Client: I have a nanobody against a DUF1036 domain-containing protein from an Alphaproteobacteria bacterium. How does the starting design sit?

Target: MNRGFETQMRLAIAVALLTVLCASAARAELRVCNKTRNMVALAVGTFDGKDWSSRGWFYAAPKQCAVLIKGTLGSRYYYLHGVHLNVDGGWDGNRGFCVSTKNFAINGRTDCEARGYKRAGFFEIDTGEKESWTTNLSD

Nanobody: QVQLQESGGGLVQAGGSLRLSCAASGSDSGILVAGWYRQAPGKQRELVAVIVGSMTFYADSVKGRFTISRDNAKNTVYLQMDSLRPEDTAVYYCNAKLTVLDPSLYWGQGTQVTVSS

Computed backbone of the complex, before any changes:
Amino acid sequence: MNRGFETQMRLAIAVALLTVLCASAARAELRVCNKTRNMVALAVGTFDGKDWSSRGWFYAAPKQCAVLIKGTLGSRYYYLHGVHLNVDGGWDGNRGFCVSTKNFAINGRTDCEARGYKRAGFFEIDTGEKESWTTNLSD
Amino acid sequence: QVQLQESGGGLVQAGGSLRLSCAASGSDSGILVAGWYRQAPGKQRELVAVIVGSMTFYADSVKGRFTISRDNAKNTVYLQMDSLRPEDTAVYYCNAKLTVLDPSLYWGQGTQVTVSS
């Protein structure tokens, strides 16, 4: 009773602990929540320690969120560009990245027009090296 | 210059259906981003539906009842409105951009939809 039962209990607890840890890690992300009354299109700029890149478009309906990066964040700083789709305005900044008129994943952030892309200004997000981060966009 | 013309509005009984059209002219390329907004008297204009390429988005108040679609050959965007309610009464406007990055936002003149009890 004692040896077999204790072994099965310890295995069950270890499996439960492993599944909880895996579930927690699976929820890490870079998330942007649209607090406005309008549709928003988003692009994200990243630096992985070696290469710059940008990706878009991600869409967030009014009062909804979009996930721009799934999984544990590997960098402290990320860069965002946002535009309203059906009214004027958006969110930009001083860091230039390449974007495209359609969905894109672009390596590098220079020579955008020469490569057939457009340049857009992105603003910086400081995650404080947290593994998961949420940024809110408001009017 | 892109010009948008809405049509298909009118008076309808609650529970009925209407189909709005938004015909675009003056563009060499298709419209990538189009939307329908509505404004009831004394209220702010609100988003109803948006189409971006093949993706669609709806306001919670109309989801499951309204369908946005497009016919690229006719350069026309549609709003099929089913199970209409009195609170859907408003002027409906379409708007469009050629691309996500286009700085120009084009608006139609609006079409009245009235849903009676």

Consultant: Numbered sequentially along each chain, the nanobody's CDR3 lies against the target's Trp57, His84 to Val87, Val99 to Thr101 and Lys118. CDR2 covers target Met39 and Tyr59, CDR1 touches Leu85, and the framework reaches Pro62 and Asn86. All structures and binding effects here are computed, not measured, and may be mistaken.

Client: Val33 in CDR1 rests on target Leu85. What does V33I do?

Consultant: It is expected to be a stronger binder and becomes the reference. Ile33 keeps that contact, and its extra carbon may fill the space better. The nanobody's Gln44 also reaches target Arg37, although hydrogen bonds to the backbone of His84 and Asn86 are lost.

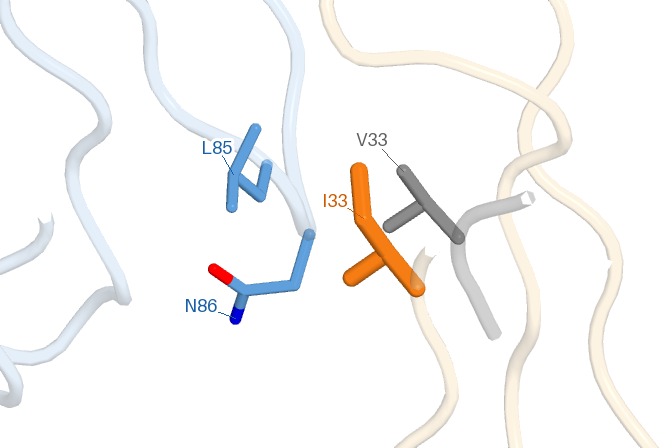
V33I beside target Leu85 and Asn86, with the old side chain gray, the new one orange and the target's residues blue. Dashes in these pictures mark polar contacts in a single prediction; a bond that most other predictions lack is treated as absent in the text.

Client: What about V52I+V100M+L101Q? Val52 touches target Tyr59, Val100 meets Ala41, Trp57 and Tyr59, and Leu101 sits among Trp57, Val99, Ser100, Thr101 and Lys118.

Consultant: Predicted affinity is far lower, and no reliable binding pose emerges. Putting polar glutamine into Leu101's largely hydrophobic seat is a plausible cause, but the substitutions cannot be separated.

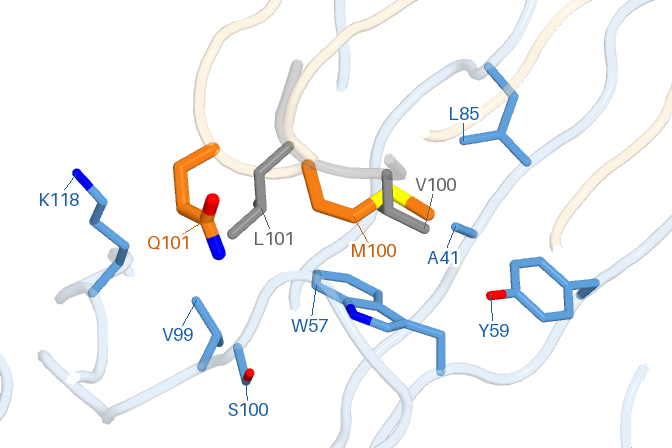
V100M and L101Q with target Ala41, Trp57, Tyr59, Val99 and Lys118.

Client: And F57L+N95I+V100A? Phe57 lies on target Met39 and Tyr59, Asn95 grazes Asn86, and Val100 meets Ala41, Trp57 and Tyr59.

Consultant: That underperforms in silico, and the pose shifts. Leu57 touches Met39 and Pro62, Ile95 leans on Asn86, and Ala100 retains only Trp57. Smaller side chains at 57 and 100 may leave hydrophobic surface uncovered.

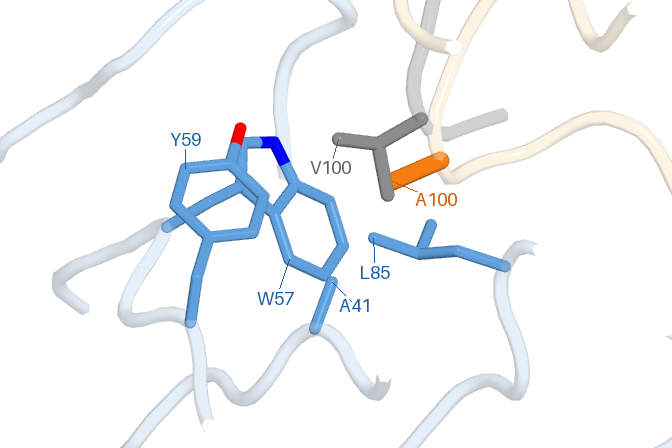
V100A with target Ala41, Trp57, Tyr59 and Leu85.

Client: How does L32E+V52L+T99D fare? Leu32 only brushes target Thr101, Val52 contacts Tyr59, and Thr99 rests on Thr101.

Consultant: The calculation favors it, making it the reference. Glu32 forms a salt bridge with target Lys102, Leu52 spans Tyr59 and Leu85, and Asp99 stays on Thr101. Framework Tyr37 gains a hydrogen bond to target Asn38. Charge pairing and fuller packing could both contribute.

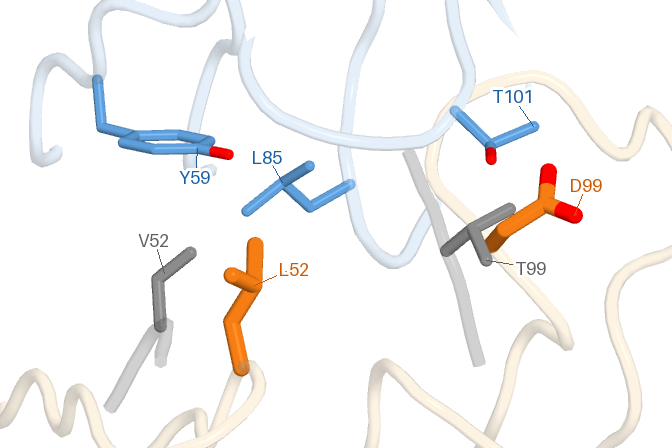
V52L and T99D with target Tyr59, Leu85 and Thr101.

Client: Take I33L+L52F+D99T. Ile33 touches target Leu85, Leu52 touches Tyr59 and Leu85, and Asp99 touches Thr101.

Consultant: This is expected to be a much weaker binder. Leu33 and Thr99 keep the same partners, but Phe52 loses Leu85, and Tyr37 lets go of target Asn38 and Val87. The altered shapes may fit poorly around Leu85, and removing the acid may also cost something.

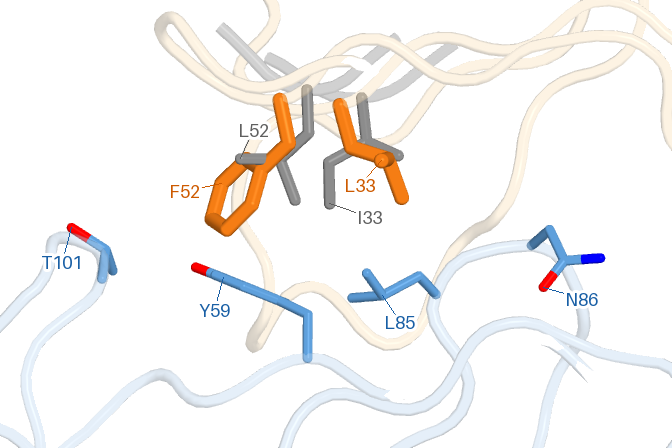
L52F and I33L with target Tyr59, Leu85, Asn86 and Thr101.

Client: What of F57Y+L105V? Phe57 now contacts only target Met39, while Leu105 lies on Asn86 and Val87.

Consultant: Predicted affinity is higher, so this is the new reference. Tyr57 covers Met39, Ala61 and Pro62, Val105 adds Asp88, and framework Trp107 settles onto target Val87. Broader aromatic coverage and a compact residue at 105 may both help.

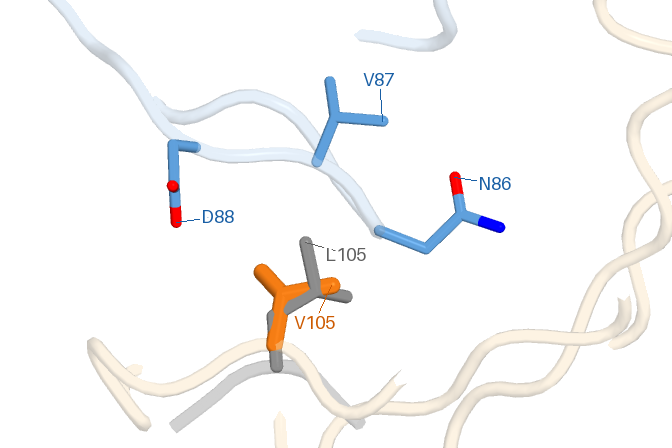
L105V with target Asn86, Val87 and Asp88.

Client: Consider E32D+P103T. Glu32 pairs with target Lys102, and Pro103 hardly reaches Asp88.

Consultant: Predicted affinity is essentially unchanged, and the reference stays. Asp32 preserves the salt bridge, and Thr103 remains peripheral. The charge at 32 seems to matter more than its reach.

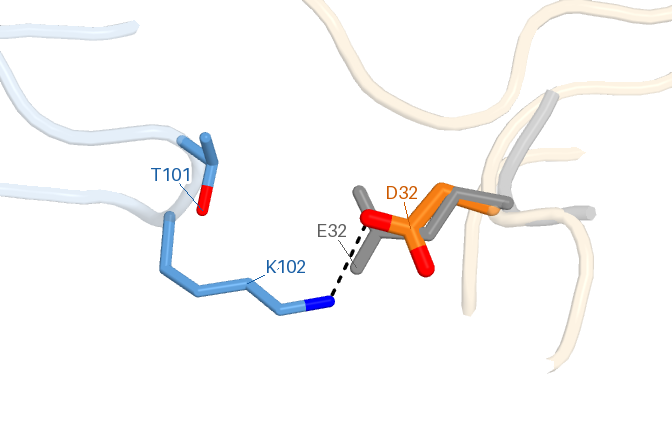
E32D with target Thr101 and Lys102.

Client: Met55 in CDR2 leans on target Tyr59. What happens with M55L?

Consultant: It performs about equally in silico and is not adopted. Leu55 makes the same contact, suggesting that either hydrophobic side chain can cover the ring.

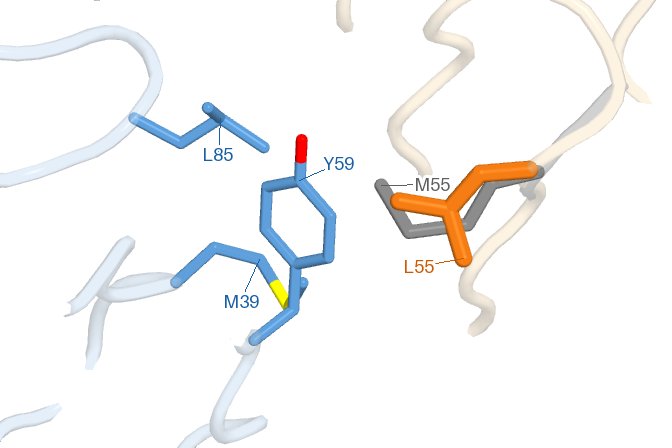
M55L with target Met39, Tyr59 and Leu85.

Client: And V100I? In this reference, Val100 touches just target Trp57.

Consultant: The calculation has no real preference, so valine stays. Ile100 additionally reaches Ala41, Tyr59, Leu85 and Thr101, yet the wider contact brings no predicted gain, for reasons the contacts don't reveal.

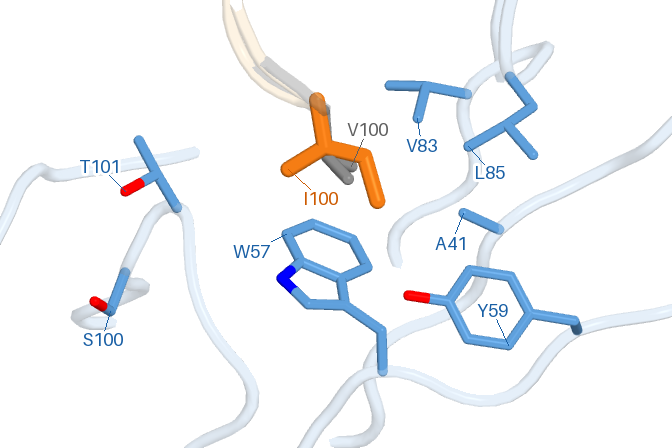
V100I with target Ala41, Trp57, Tyr59, Leu85 and Thr101.

Client: Ala34 scarcely meets target Asn86. How about A34Q?

Consultant: Expected binding is much the same, and alanine is kept. Gln34 is equally marginal to Asn86, so the longer side chain apparently finds no useful partner.

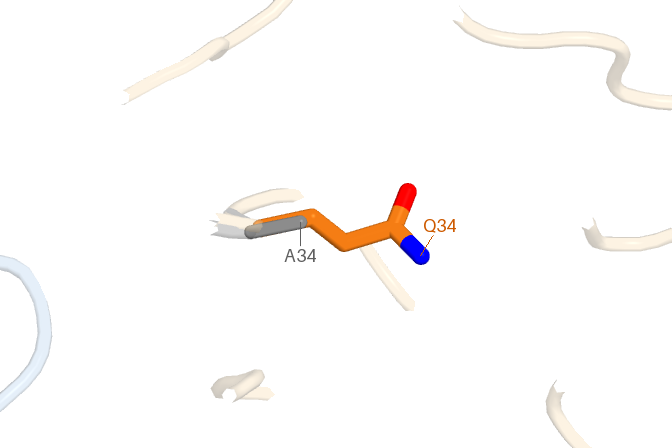
A34Q, with no target residue near enough to be drawn.

Client: What does M55V+L101H+V105H give? Met55 is on target Tyr59, Leu101 is in its seat by Trp57, and Val105 runs along Asn86, Val87 and Asp88.

Consultant: It is strongly disfavored by the calculation. Val55 holds Tyr59, but His105 loses Asp88. His101 keeps Trp57 and Val99 and finds His81, while giving up Ser100, Thr101 and Lys118. A flat, polar ring may be a poor replacement for leucine, though the other substitutions could share the blame.

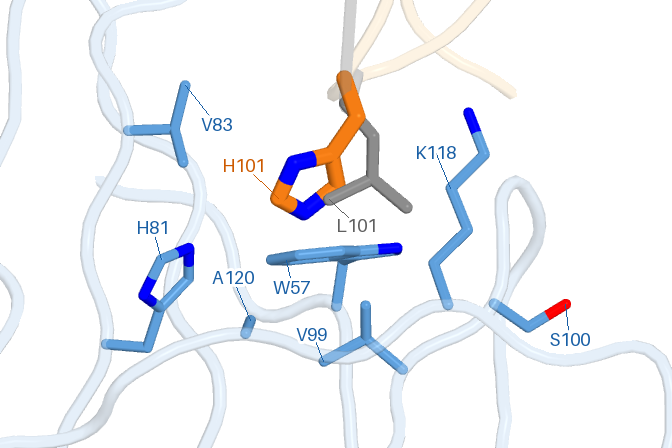
L101H with target Trp57, His81, Val99, Ser100 and Lys118.

Client: Then A34T+Y57G+N95L? Ala34 skims target Asn86, Tyr57 covers Met39, Ala61 and Pro62, and Asn95 now hydrogen-bonds to Asn86, including its backbone.

Consultant: It underperforms badly in silico. None of the new residues holds a steady contact with the target. Glycine removes the aromatic cover, and leucine's side chain cannot hydrogen-bond, so both are likely contributors.

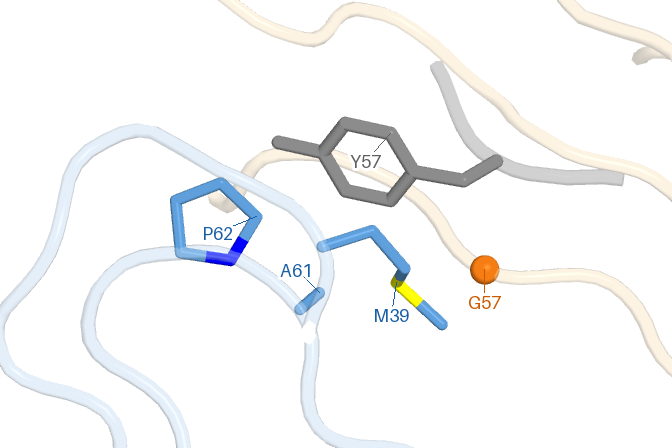
Y57G with target Met39, Ala61 and Pro62.

Client: How about A34L+N95Q+L101S? Again Ala34 is near target Asn86, Asn95 bonds to it, and Leu101 sits between Trp57, Val99 and their neighbors.

Consultant: Predicted affinity falls sharply. Leu34 has no stable contact, and Gln95 bonds to the backbone of Leu85 instead. Ser101 hydrogen-bonds to Lys118 but abandons the rest of the seat. That bond probably cannot repay the lost hydrophobic packing, although no substitution is isolated here.

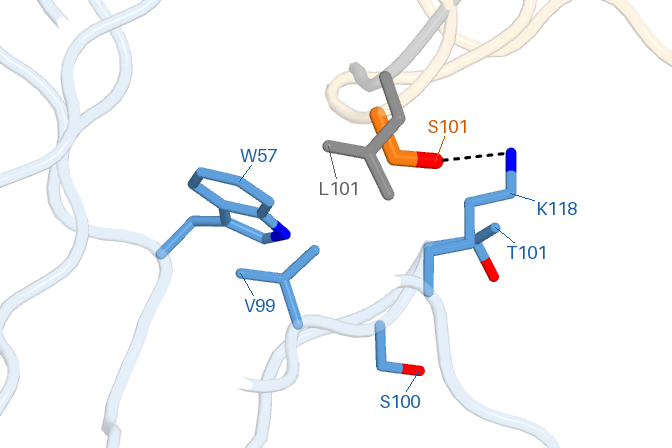
L101S with target Trp57, Val99, Ser100, Thr101 and Lys118.

Client: Val105 borders target Asn86, Val87 and Asp88. What would V105K do?

Consultant: It is expected to be a weaker binder, even though Lys105 forms a salt bridge with Asp88 and a hydrogen bond to the Val87 backbone. The nanobody's Trp107 comes off Val87, and its Lys97 loses Asn86. The longer side chain may disturb its neighbors more than the new bonds are worth.

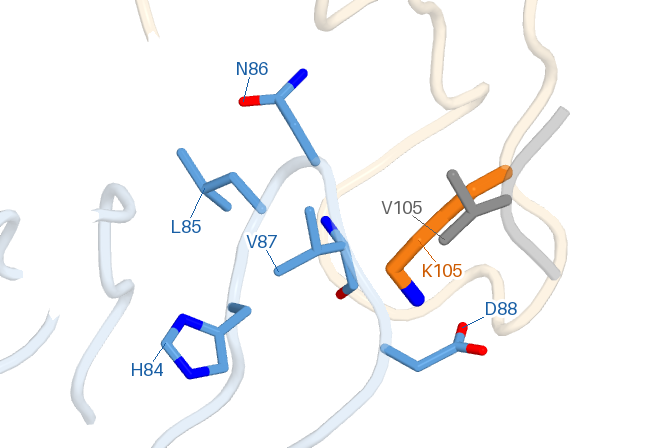
V105K with target His84, Leu85, Asn86, Val87 and Asp88.

Client: Asp99 rests against target Thr101. What about D99Y?

Consultant: The calculation disfavors it. Tyr99 still touches Thr101, but the nanobody's Leu101 loses target Ser100 and Thr101. The bulky ring may nudge the loop out of place, and the lost charge could matter too.

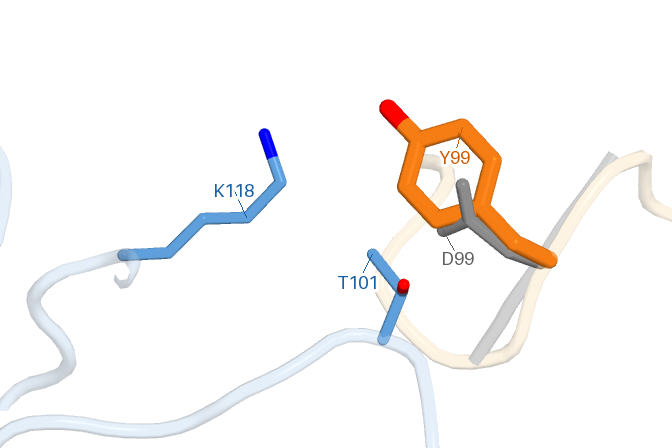
D99Y with target Thr101 and Lys118.

Client: And E32W+L52M? Glu32 has its salt bridge to target Lys102, and Leu52 lies on Tyr59.

Consultant: That underperforms in silico. Trp32 merely rests against Lys102, while Met52 touches Tyr59 and Leu85. The missing salt bridge is the likelier cause, though methionine is not assessed alone.

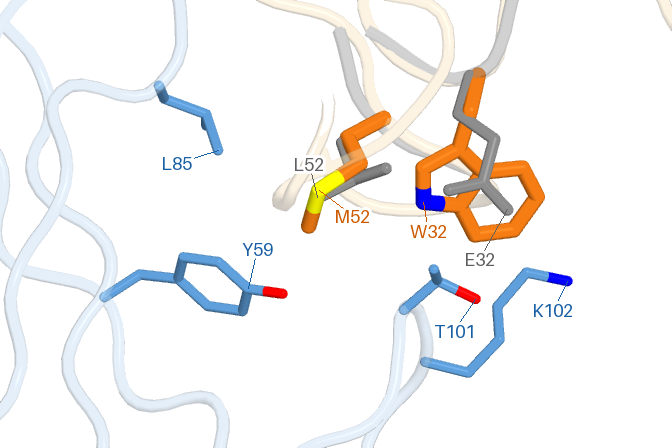
L52M and E32W with target Tyr59, Leu85, Thr101 and Lys102.

Client: Which design comes out best overall?

Consultant: The one carrying L32E+V33I+V52L+T99D+F57Y+L105V. Its predicted affinity is far higher than the starting design's, and its interface is modelled with confidence.

Sequence: QVQLQESGGGLVQAGGSLRLSCAASGSDSGIEIAGWYRQAPGKQRELVAVILGSMTYYADSVKGRFTISRDNAKNTVYLQMDSLRPEDTAVYYCNAKLDVLDPSVYWGQGTQVTVSS

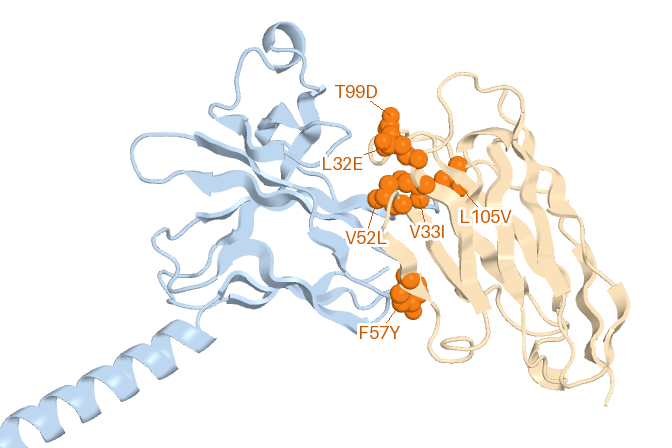
The whole final complex, with the target pale blue, the nanobody pale orange and the side chains that differ from the start as orange spheres.

Client: So what does this target want from a binder?

Consultant: The predictions favor a hydrophobic center with well-placed polar partners. That means leucine at nanobody position 101 against target Trp57 and Val99, valine or isoleucine at 100, and isoleucine at 33 on Leu85. They favor aliphatic side chains at 52 and 55 over Tyr59, and tyrosine at 57 across Met39, Ala61 and Pro62. They also favor an acid at 32 facing Lys102, aspartate at 99 beside Thr101, asparagine at 95 bonding to Asn86, and compact valine at 105.

Tyrosine at 99 and lysine at 105 are each disfavored alone. Polar residues at 101, replacements for Asn95, phenylalanine at 52, and smaller residues at 57 also look best avoided, though that evidence comes from combined substitutions. An extra contact or salt bridge need not raise predicted affinity, especially when neighboring residues lose their packing.